Designing a nanobody against a PilT domain protein

How does a binder cover a greasy patch that has charges along its rim? Hydrophobic side chains gain from being buried, while charged ones resist losing their water unless a partner replaces it. That was the problem posed by this site on a PilT domain protein from Sphingobacteriaceae. All structures and binding changes described here were predicted by a computational model, and none was observed in an experiment.

Target sequence: MDSKVFLDANFLLDFLLKRKGYDIAFQLLSLAQKRKIKAFTNPSIIQTISFYLQKNFDPTISKVLLLELLKILTIVETDQETILNALNSPIKDIEDAIHYYTVLKHQLDYLITNDIDFLKLDSSLISIKTPTDFLKLFQD

Starting nanobody sequence: QVQLVESGGGLVRTGGSLRLSCAASGSTSGILTWKWYRQAPGLQREWIATITPHGVTSYASSVEGRFTGSRENEETVYLYLNNLEPEDTAVYYCEVRDSETDADYWGQGTQVTVSS

In silico complex, binder last:
Amino acid sequence: MDSKVFLDANFLLDFLLKRKGYDIAFQLLSLAQKRKIKAFTNPSIIQTISFYLQKNFDPTISKVLLLELLKILTIVETDQETILNALNSPIKDIEDAIHYYTVLKHQLDYLITNDIDFLKLDSSLISIKTPTDFLKLFQD
Amino acid sequence: QVQLVESGGGLVRTGGSLRLSCAASGSTSGILTWKWYRQAPGLQREWIATITPHGVTSYASSVEGRFTGSRENEETVYLYLNNLEPEDTAVYYCEVRDSETDADYWGQGTQVTVSS
């Protein structure tokens, strides 16, 4: 069974910029590369990571890294209805609310975050896990 | 803290080849980029190559097709200089950017001299 997993900018930047969470991000992305999970993100996250890639790499490298990443990730869109639902929700962080409702709209199974407040929204509707806790589902 | 030592420079005839090394010591696991620069006498320092831990590289147009950068491991990168011309005579510098400290570190350089 292929779990559908939404990945945010901080997760992807841990991988792309060799930040503290690199090893865990690498392992999770390896599952997607091996097609053991289906990994998703959205256009605003691509724009965000592109901004940080430009601070660290020239355009040639930045484009190649994004193209390689998109061989593993699928883009899902966020429409006006989804944004309105997010803004009317009790979730205070607007970006997190938009991600939450994007995941609902596209019927994804997991949202990956290290944000403690976002993790409290874990439910049977959307499983919200840290990268480490998600990887435990694939232990031998 | 990262310390860098370049090596492999020397005197070579036109059309010759050299392999430069950049060896890092200290806290090397967070190195995000390895860059090669060169500086000829009286000229500004010129970027020539970038090497990433992801295996992606880029080159200045002046050296593309002749120079190849590669990463050996977390501590060492190489720059292969092929079809050298007298205009490639310069001191070649290695620079790293560390993702953890967000700082740049430089080596002392290695001299490449191409004779006609």

Residues are numbered sequentially along each chain, not by an antibody scheme. The target's helices offered hydrophobic residues such as Leu16, Leu17, Ile61, Val64 and Leu65, while its loops carried Lys18, Arg19, Lys20, Phe57 and Asp58. Each trial placed mutations in the nanobody and was compared with the parent, the best design up to that point.

Trial 1. With p.Leu32Ile + p.Thr33Val, recognition of the target was predicted to deteriorate sharply. In the parent's CDR1, Leu32 lay against target Leu17, Lys18, Asn56 and Phe57, and Thr33 also met Phe57. The variant had no reliable binding pose. Both mutations were conservative, but moving a branch point or removing a hydroxyl may matter in a close fit.

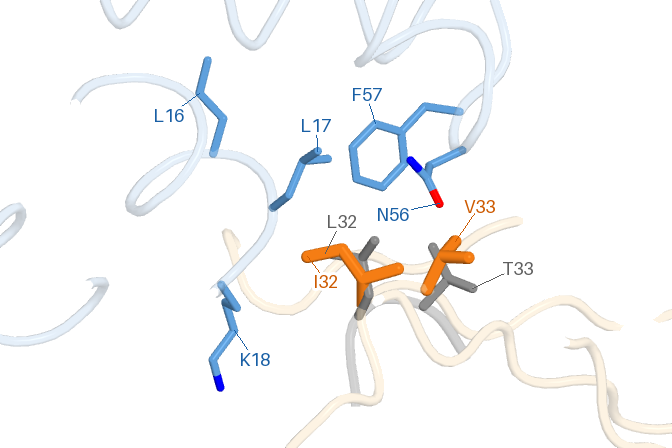
p.Leu32Ile + p.Thr33Val near target Leu17, Lys18 and Phe57, with old side chains in gray, new ones in orange and target residues in blue. Only one of the repeated predictions is pictured each time, with dashes for its possible hydrogen bonds; the text counts only contacts that most of the models share.

Trial 2. The mutations p.His54Trp + p.Val56Phe + p.Ser99Trp strongly disfavored predicted binding. In CDR2, His54 had touched target Phe15, Leu16 and Leu65 and hydrogen-bonded to the Leu16 backbone, while Val56 covered Ile61, Val64 and Leu65. In CDR3, Ser99 had bonded to the target's Lys18 backbone. The model could not place the variant with confidence, perhaps because the larger rings crowded the interface.

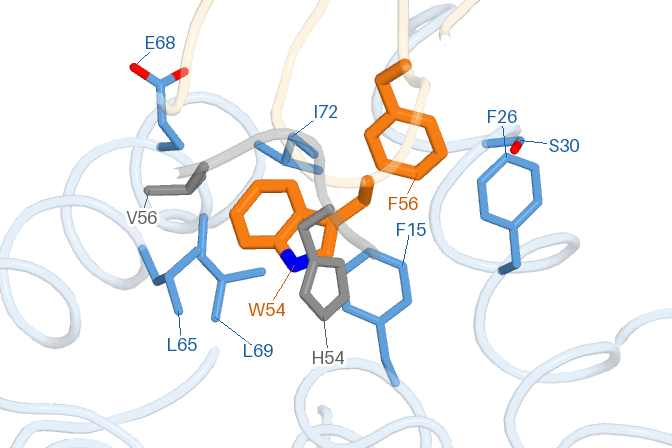
p.His54Trp and p.Val56Phe near target Phe15, Phe26, Leu65 and Leu69.

Trial 3. The binder received p.Leu32Phe + p.Pro53Asp + p.Ser99His, and the computed outcome was a steep decline. Pro53 in CDR2 had rested on target Lys18. Aspartate might in principle have paired with that lysine, but no convincing complex emerged. The added bulk at binder positions 32 and 99 was an equally plausible cause.

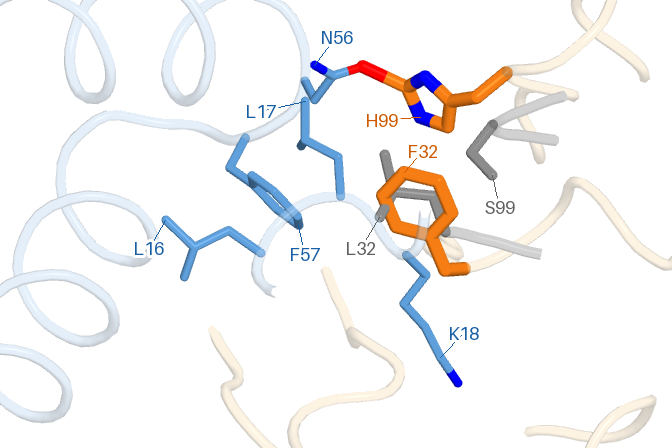
p.Leu32Phe and p.Ser99His near target Leu17, Lys18, Asn56 and Phe57.

Trial 4. The combination p.Thr33Ser + p.Thr50Ser + p.Ser99Thr seemed, in the model, to diminish affinity greatly. Binder Thr33 and Thr50 had contacted target Phe57 and Ile61, respectively, and each lost a methyl group, while Ser99 gained one beside its hydrogen-bonding hydroxyl. The pose became uncertain, and the damage could not be assigned to any one mutation.

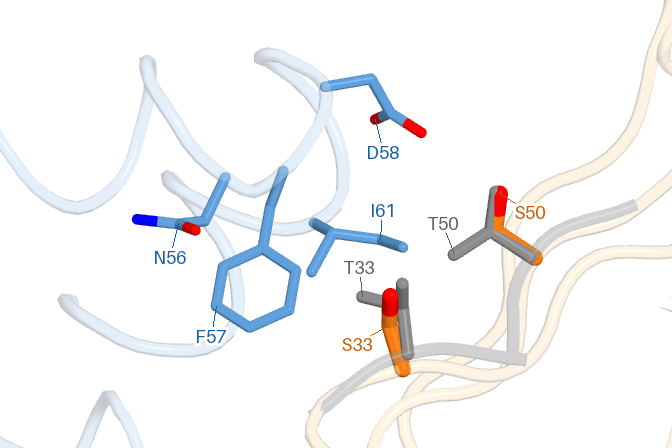
p.Thr33Ser and p.Thr50Ser near target Phe57, Asp58 and Ile61.

Trial 5. For p.Pro53Asn, predicted binding was much lower. This single mutation replaced the ring that leaned on target Lys18 with a polar amide, and no dependable pose remained. A lysine has a hydrocarbon stem beneath its charge, so the result suggested that nonpolar contact with that stem mattered.

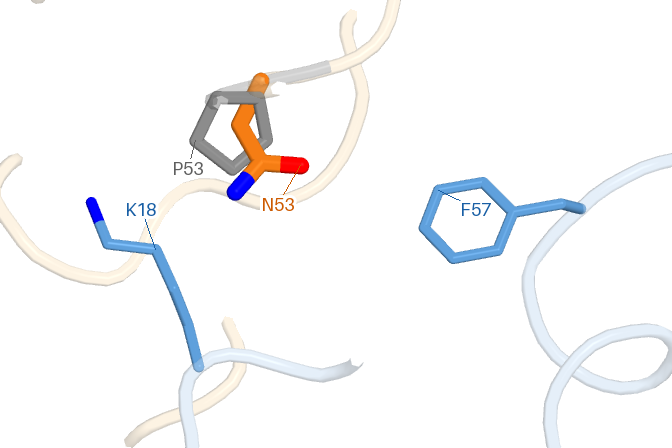
p.Pro53Asn near target Lys18 and Phe57.

Trial 6. In the p.Thr50Leu + p.Ser58Gly variant, the modelled bond with the target was far weaker than in the parent. Both CDR2 residues had touched target Ile61, and Ser58 had also hydrogen-bonded to target Asp58. Glycine could not supply that hydroxyl, and leucine may have been too large for its place. The variant found no well-defined pose.

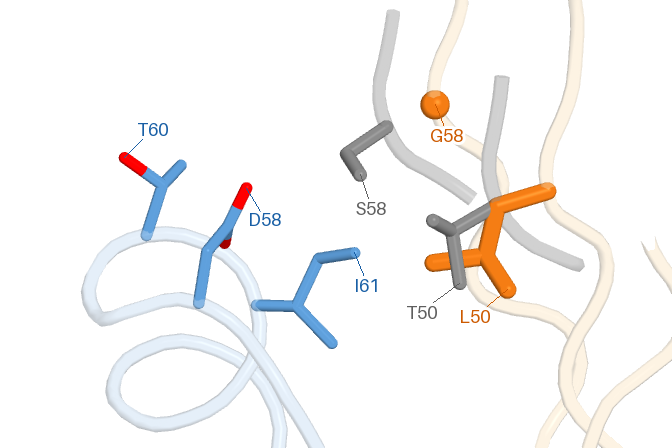
p.Thr50Leu + p.Ser58Gly near target Asp58, Thr60 and Ile61.

Trial 7. Once p.Thr50Asp was made, recognition was expected to deteriorate severely. The threonine's contact with target Ile61 gave way to an unresolved binding mode. A carboxylate was probably a poor neighbor for that hydrophobic side chain, and target Asp58 nearby may have repelled it.

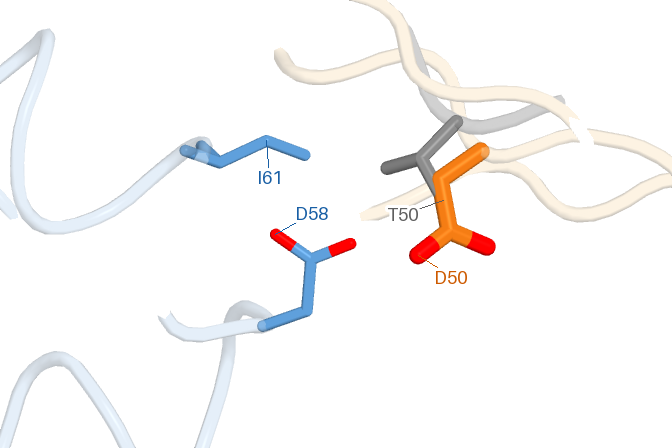
p.Thr50Asp near target Asp58 and Ile61.

Trial 8. Within the binding region, p.Pro53Phe + p.His54Gln favored predicted binding. Phe53 kept proline's contact with target Lys18 and extended to Tyr22. Gln54 only grazed target Phe15, Leu16 and Leu65, without the histidine's backbone hydrogen bond. The broader aromatic contact was the likelier source of the gain, though neither mutation was tested alone. This variant became the parent.

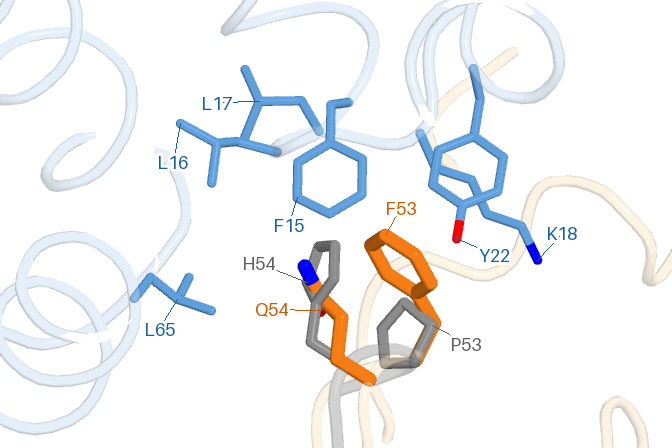
p.Pro53Phe + p.His54Gln near target Phe15, Leu16, Lys18, Tyr22 and Leu65.

Trial 9. CDR3 was changed by p.Arg97Phe + p.Glu100Trp + p.Ala103Leu, and the computed outcome was an improvement. Glu100 had made no steady contact, whereas Trp100 lay along target Arg19 and Lys20 and hydrogen-bonded to the Lys18 backbone. Binder Ser99 also gained a bond to the target's Leu17 backbone. Position 97 still only brushed target Asn56, and position 103 still had no lasting contact. Tryptophan, whose flat ring suits long basic side chains, thus seemed the main contributor, but all three mutations were carried forward together.

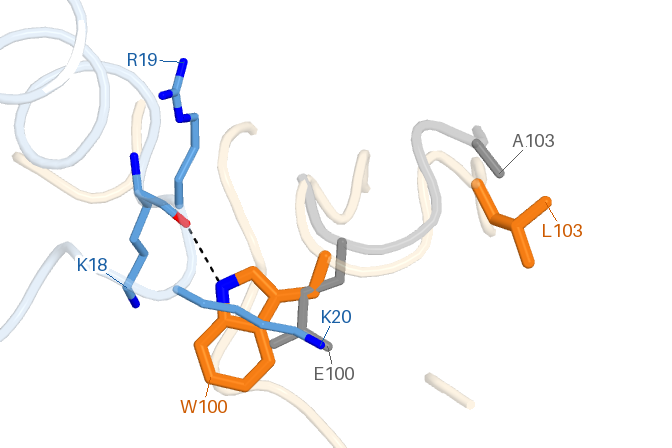
p.Glu100Trp and p.Ala103Leu with target Lys18, Arg19 and Lys20.

Trial 10. The mutation p.Ser58Val appeared to diminish predicted affinity markedly. Valine still touched target Thr60 and Ile61 but could not hydrogen-bond to Asp58, and binder Val56 lost its contact with Ile61. Binder Gln54 gained a bond to the target's Leu16 backbone and closer contact with Leu65, which did not compensate. The serine hydroxyl seemed to matter more than extra hydrophobic surface.

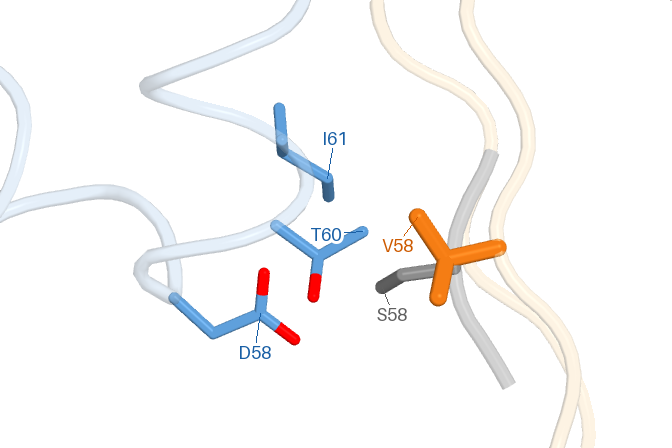
p.Ser58Val near target Asp58, Thr60 and Ile61.

Trial 11. For p.Phe53Thr + p.Trp100Glu, computed binding was far lower. The pair removed the rings that covered target Lys18 and Tyr22 and lay along Arg19 and Lys20, leaving no trustworthy pose. Glutamate complemented the basic loop in charge, but that evidently did not make up for losing both aromatic surfaces.

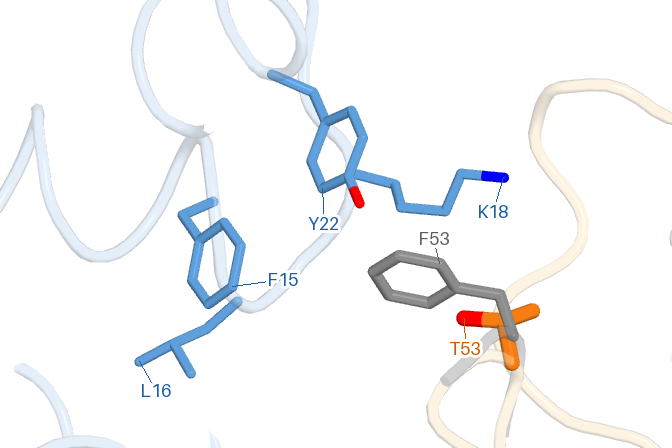
p.Phe53Thr near target Phe15, Leu16, Lys18 and Tyr22.

Trial 12. In the p.Leu32Met + p.Phe53Asn + p.Val56Leu variant, the predicted association was much weaker than in the parent. Leu32 had fitted against target Leu17, Asn56 and Phe57, and Val56 against Ile61 and Val64. Their replacements stayed hydrophobic but changed shape, and the complex became uncertain. Asparagine at binder position 53 was a natural suspect, having already disrupted the starting design on its own.

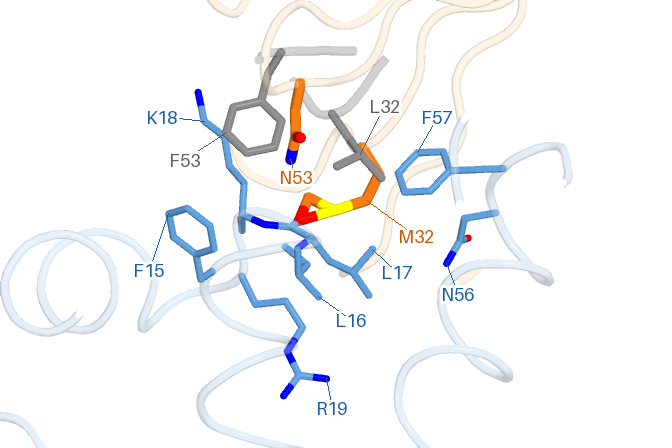
p.Leu32Met and p.Phe53Asn near target Leu17, Lys18, Asn56 and Phe57.

Trial 13. With p.Ser29Thr + p.Leu32His + p.Val56Thr, modelled recognition deteriorated badly. Ser29 in CDR1 had bonded to target Lys18 through its backbone, which threonine could in principle also do. The other mutations put polar groups where the parent met target Leu17, Phe57, Ile61 and Val64, a more likely reason that no credible pose survived.

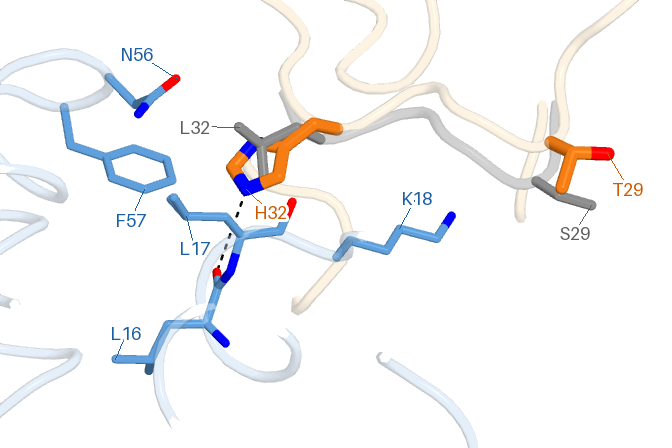
p.Ser29Thr and p.Leu32His near target Leu17, Lys18, Asn56 and Phe57.

Trial 14. The CDR2 mutations p.Phe53Tyr + p.Gln54Glu + p.Val56Ser heavily disfavored binding in the model. Tyrosine preserved the ring at position 53, but glutamate put a charge where Gln54 had skimmed target Phe15, Tyr22 and Leu65, and serine gave up valine's nonpolar cover of Ile61 and Val64. The variant could not be docked reliably, possibly because the loop had become too polar.

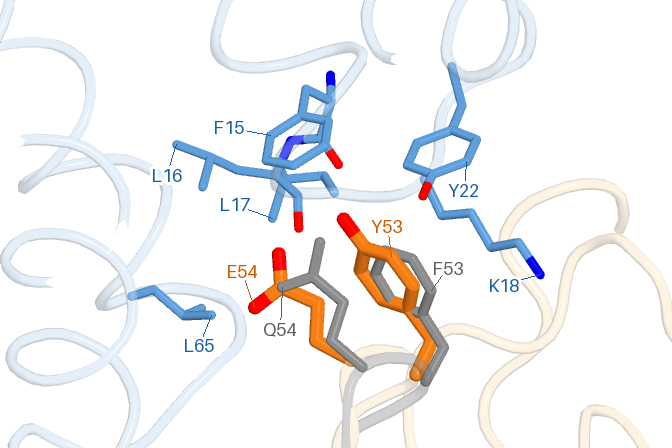
p.Phe53Tyr and p.Gln54Glu, laid onto the parent's pose, near target Phe15, Lys18, Tyr22 and Leu65.

Trial 15. The binder took on p.Phe53Gln + p.Thr57Val + p.Ser99Ala, and the predicted outcome was a large decline. Thr57 in CDR2 had hardly reached target Ile61. More was at stake in the ring against target Lys18 and Tyr22, and in the serine that bonded to the Leu17 and Lys18 backbone. Losing either might explain why the model settled on no clear pose.

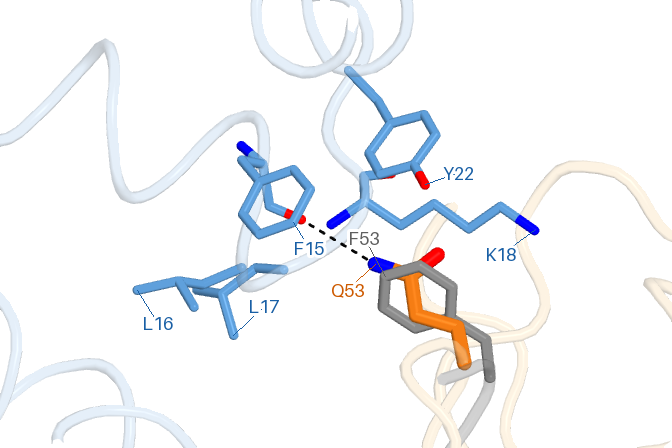
p.Phe53Gln near target Phe15, Leu16, Lys18 and Tyr22.

Trial 16. On its own, p.Ile31Asp seemed to cut computed affinity drastically. Ile31 in CDR1 had made only glancing contact with target Lys18, yet the variant lacked a convincing pose. The contacts did not explain this, though the isoleucine may have supported its own loop.

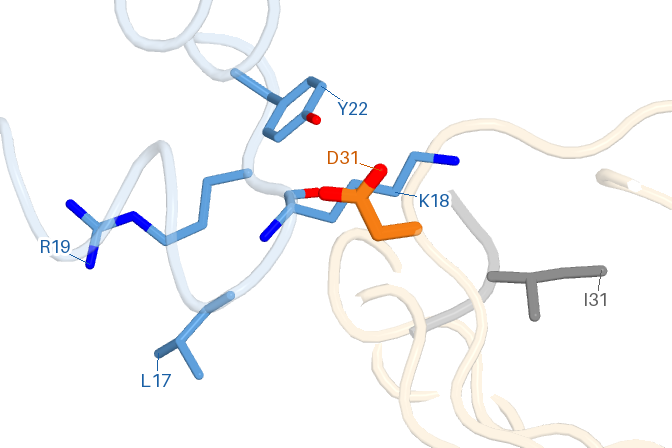
p.Ile31Asp, laid onto the parent's pose, near target Leu17, Lys18, Arg19 and Tyr22.

Trial 17. For p.Thr33Ser, predicted binding was higher. Serine lay against target Phe57 just as threonine had, so the contacts offered no clear reason. The same mutation had been part of the steep loss in trial 4, but with two companions and a different parent. This variant became the new parent.

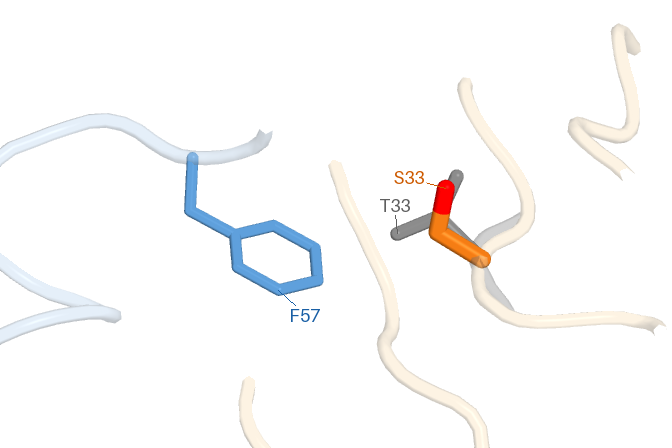
p.Thr33Ser beside target Phe57.

Trial 18. In the p.Gly30Asn + p.Ile31Leu + p.Phe53Tyr variant, the modelled bond with the target was weaker than in the parent. Positions 30 and 31 in CDR1 still only brushed target Lys18. Tyr53 kept the Lys18 and Tyr22 contacts and added a hydrogen bond to the Phe15 backbone, while binder Trp100 gained one to the target's Arg19 backbone. However, framework Arg71 came close to the like charge of target Lys18. That repulsion, or strain from replacing a flexible glycine, may have outweighed the new bonds.

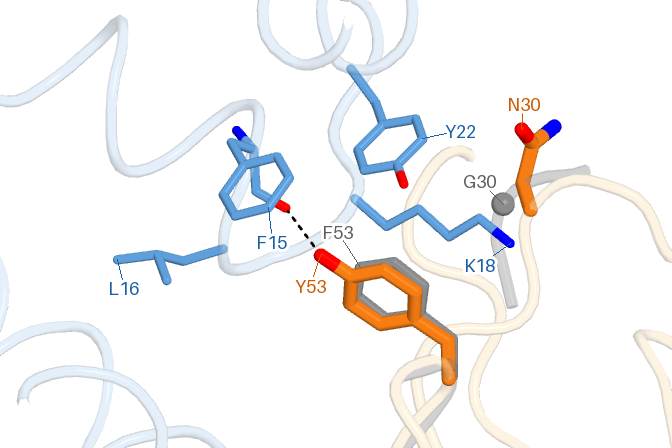
p.Gly30Asn and p.Phe53Tyr near target Phe15, Leu16, Lys18 and Tyr22.

The best design came from trial 17 and carried p.Thr33Ser + p.Pro53Phe + p.His54Gln + p.Arg97Phe + p.Glu100Trp + p.Ala103Leu. It was predicted to bind far better than the starting nanobody, with a confidently modelled interface.

Final nanobody sequence: QVQLVESGGGLVRTGGSLRLSCAASGSTSGILSWKWYRQAPGLQREWIATITFQGVTSYASSVEGRFTGSRENEETVYLYLNNLEPEDTAVYYCEVFDSWTDLDYWGQGTQVTVSS

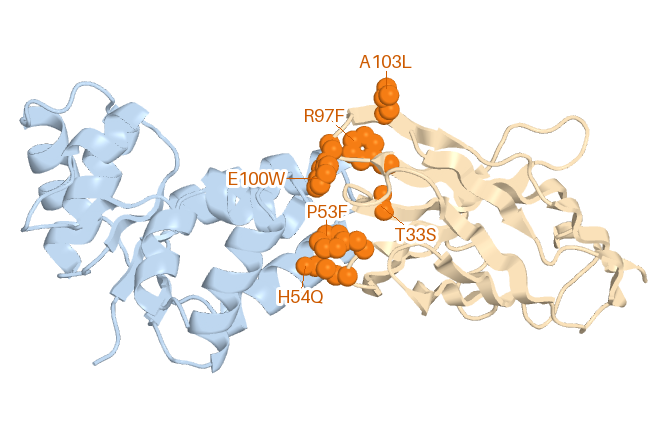
The final complex, with the target in pale blue, the binder in pale orange and side chains that differ from the start as orange spheres.

Against this target, the predictions favored aromatic rings around the basic loop: binder Phe53 on Lys18 and Tyr22, and Trp100 along Arg19 and Lys20. On the hydrophobic patch they favored modest side chains, with binder Leu32 against Leu17 and Phe57, Ser33 against Phe57, Thr50 and Thr52 against Ile61, and Val56 against Ile61 and Val64. Hydrogen bonds completed the interface, from binder Ser58 to target Asp58, from Ser99 to the Leu17 and Lys18 backbone, and from the Ser29 backbone to Lys18.

The clearest things to avoid were the single mutations that fared poorly in the model: aspartate at binder position 31 or 50, asparagine at 53 and valine at 58. Every variant that altered Leu32, Val56 or Ser99 also lost ground, although always alongside other mutations. Overall, the predictions favored covering the target's basic side chains with rings and bonding to their backbone, and gave no support to simply adding opposite charges.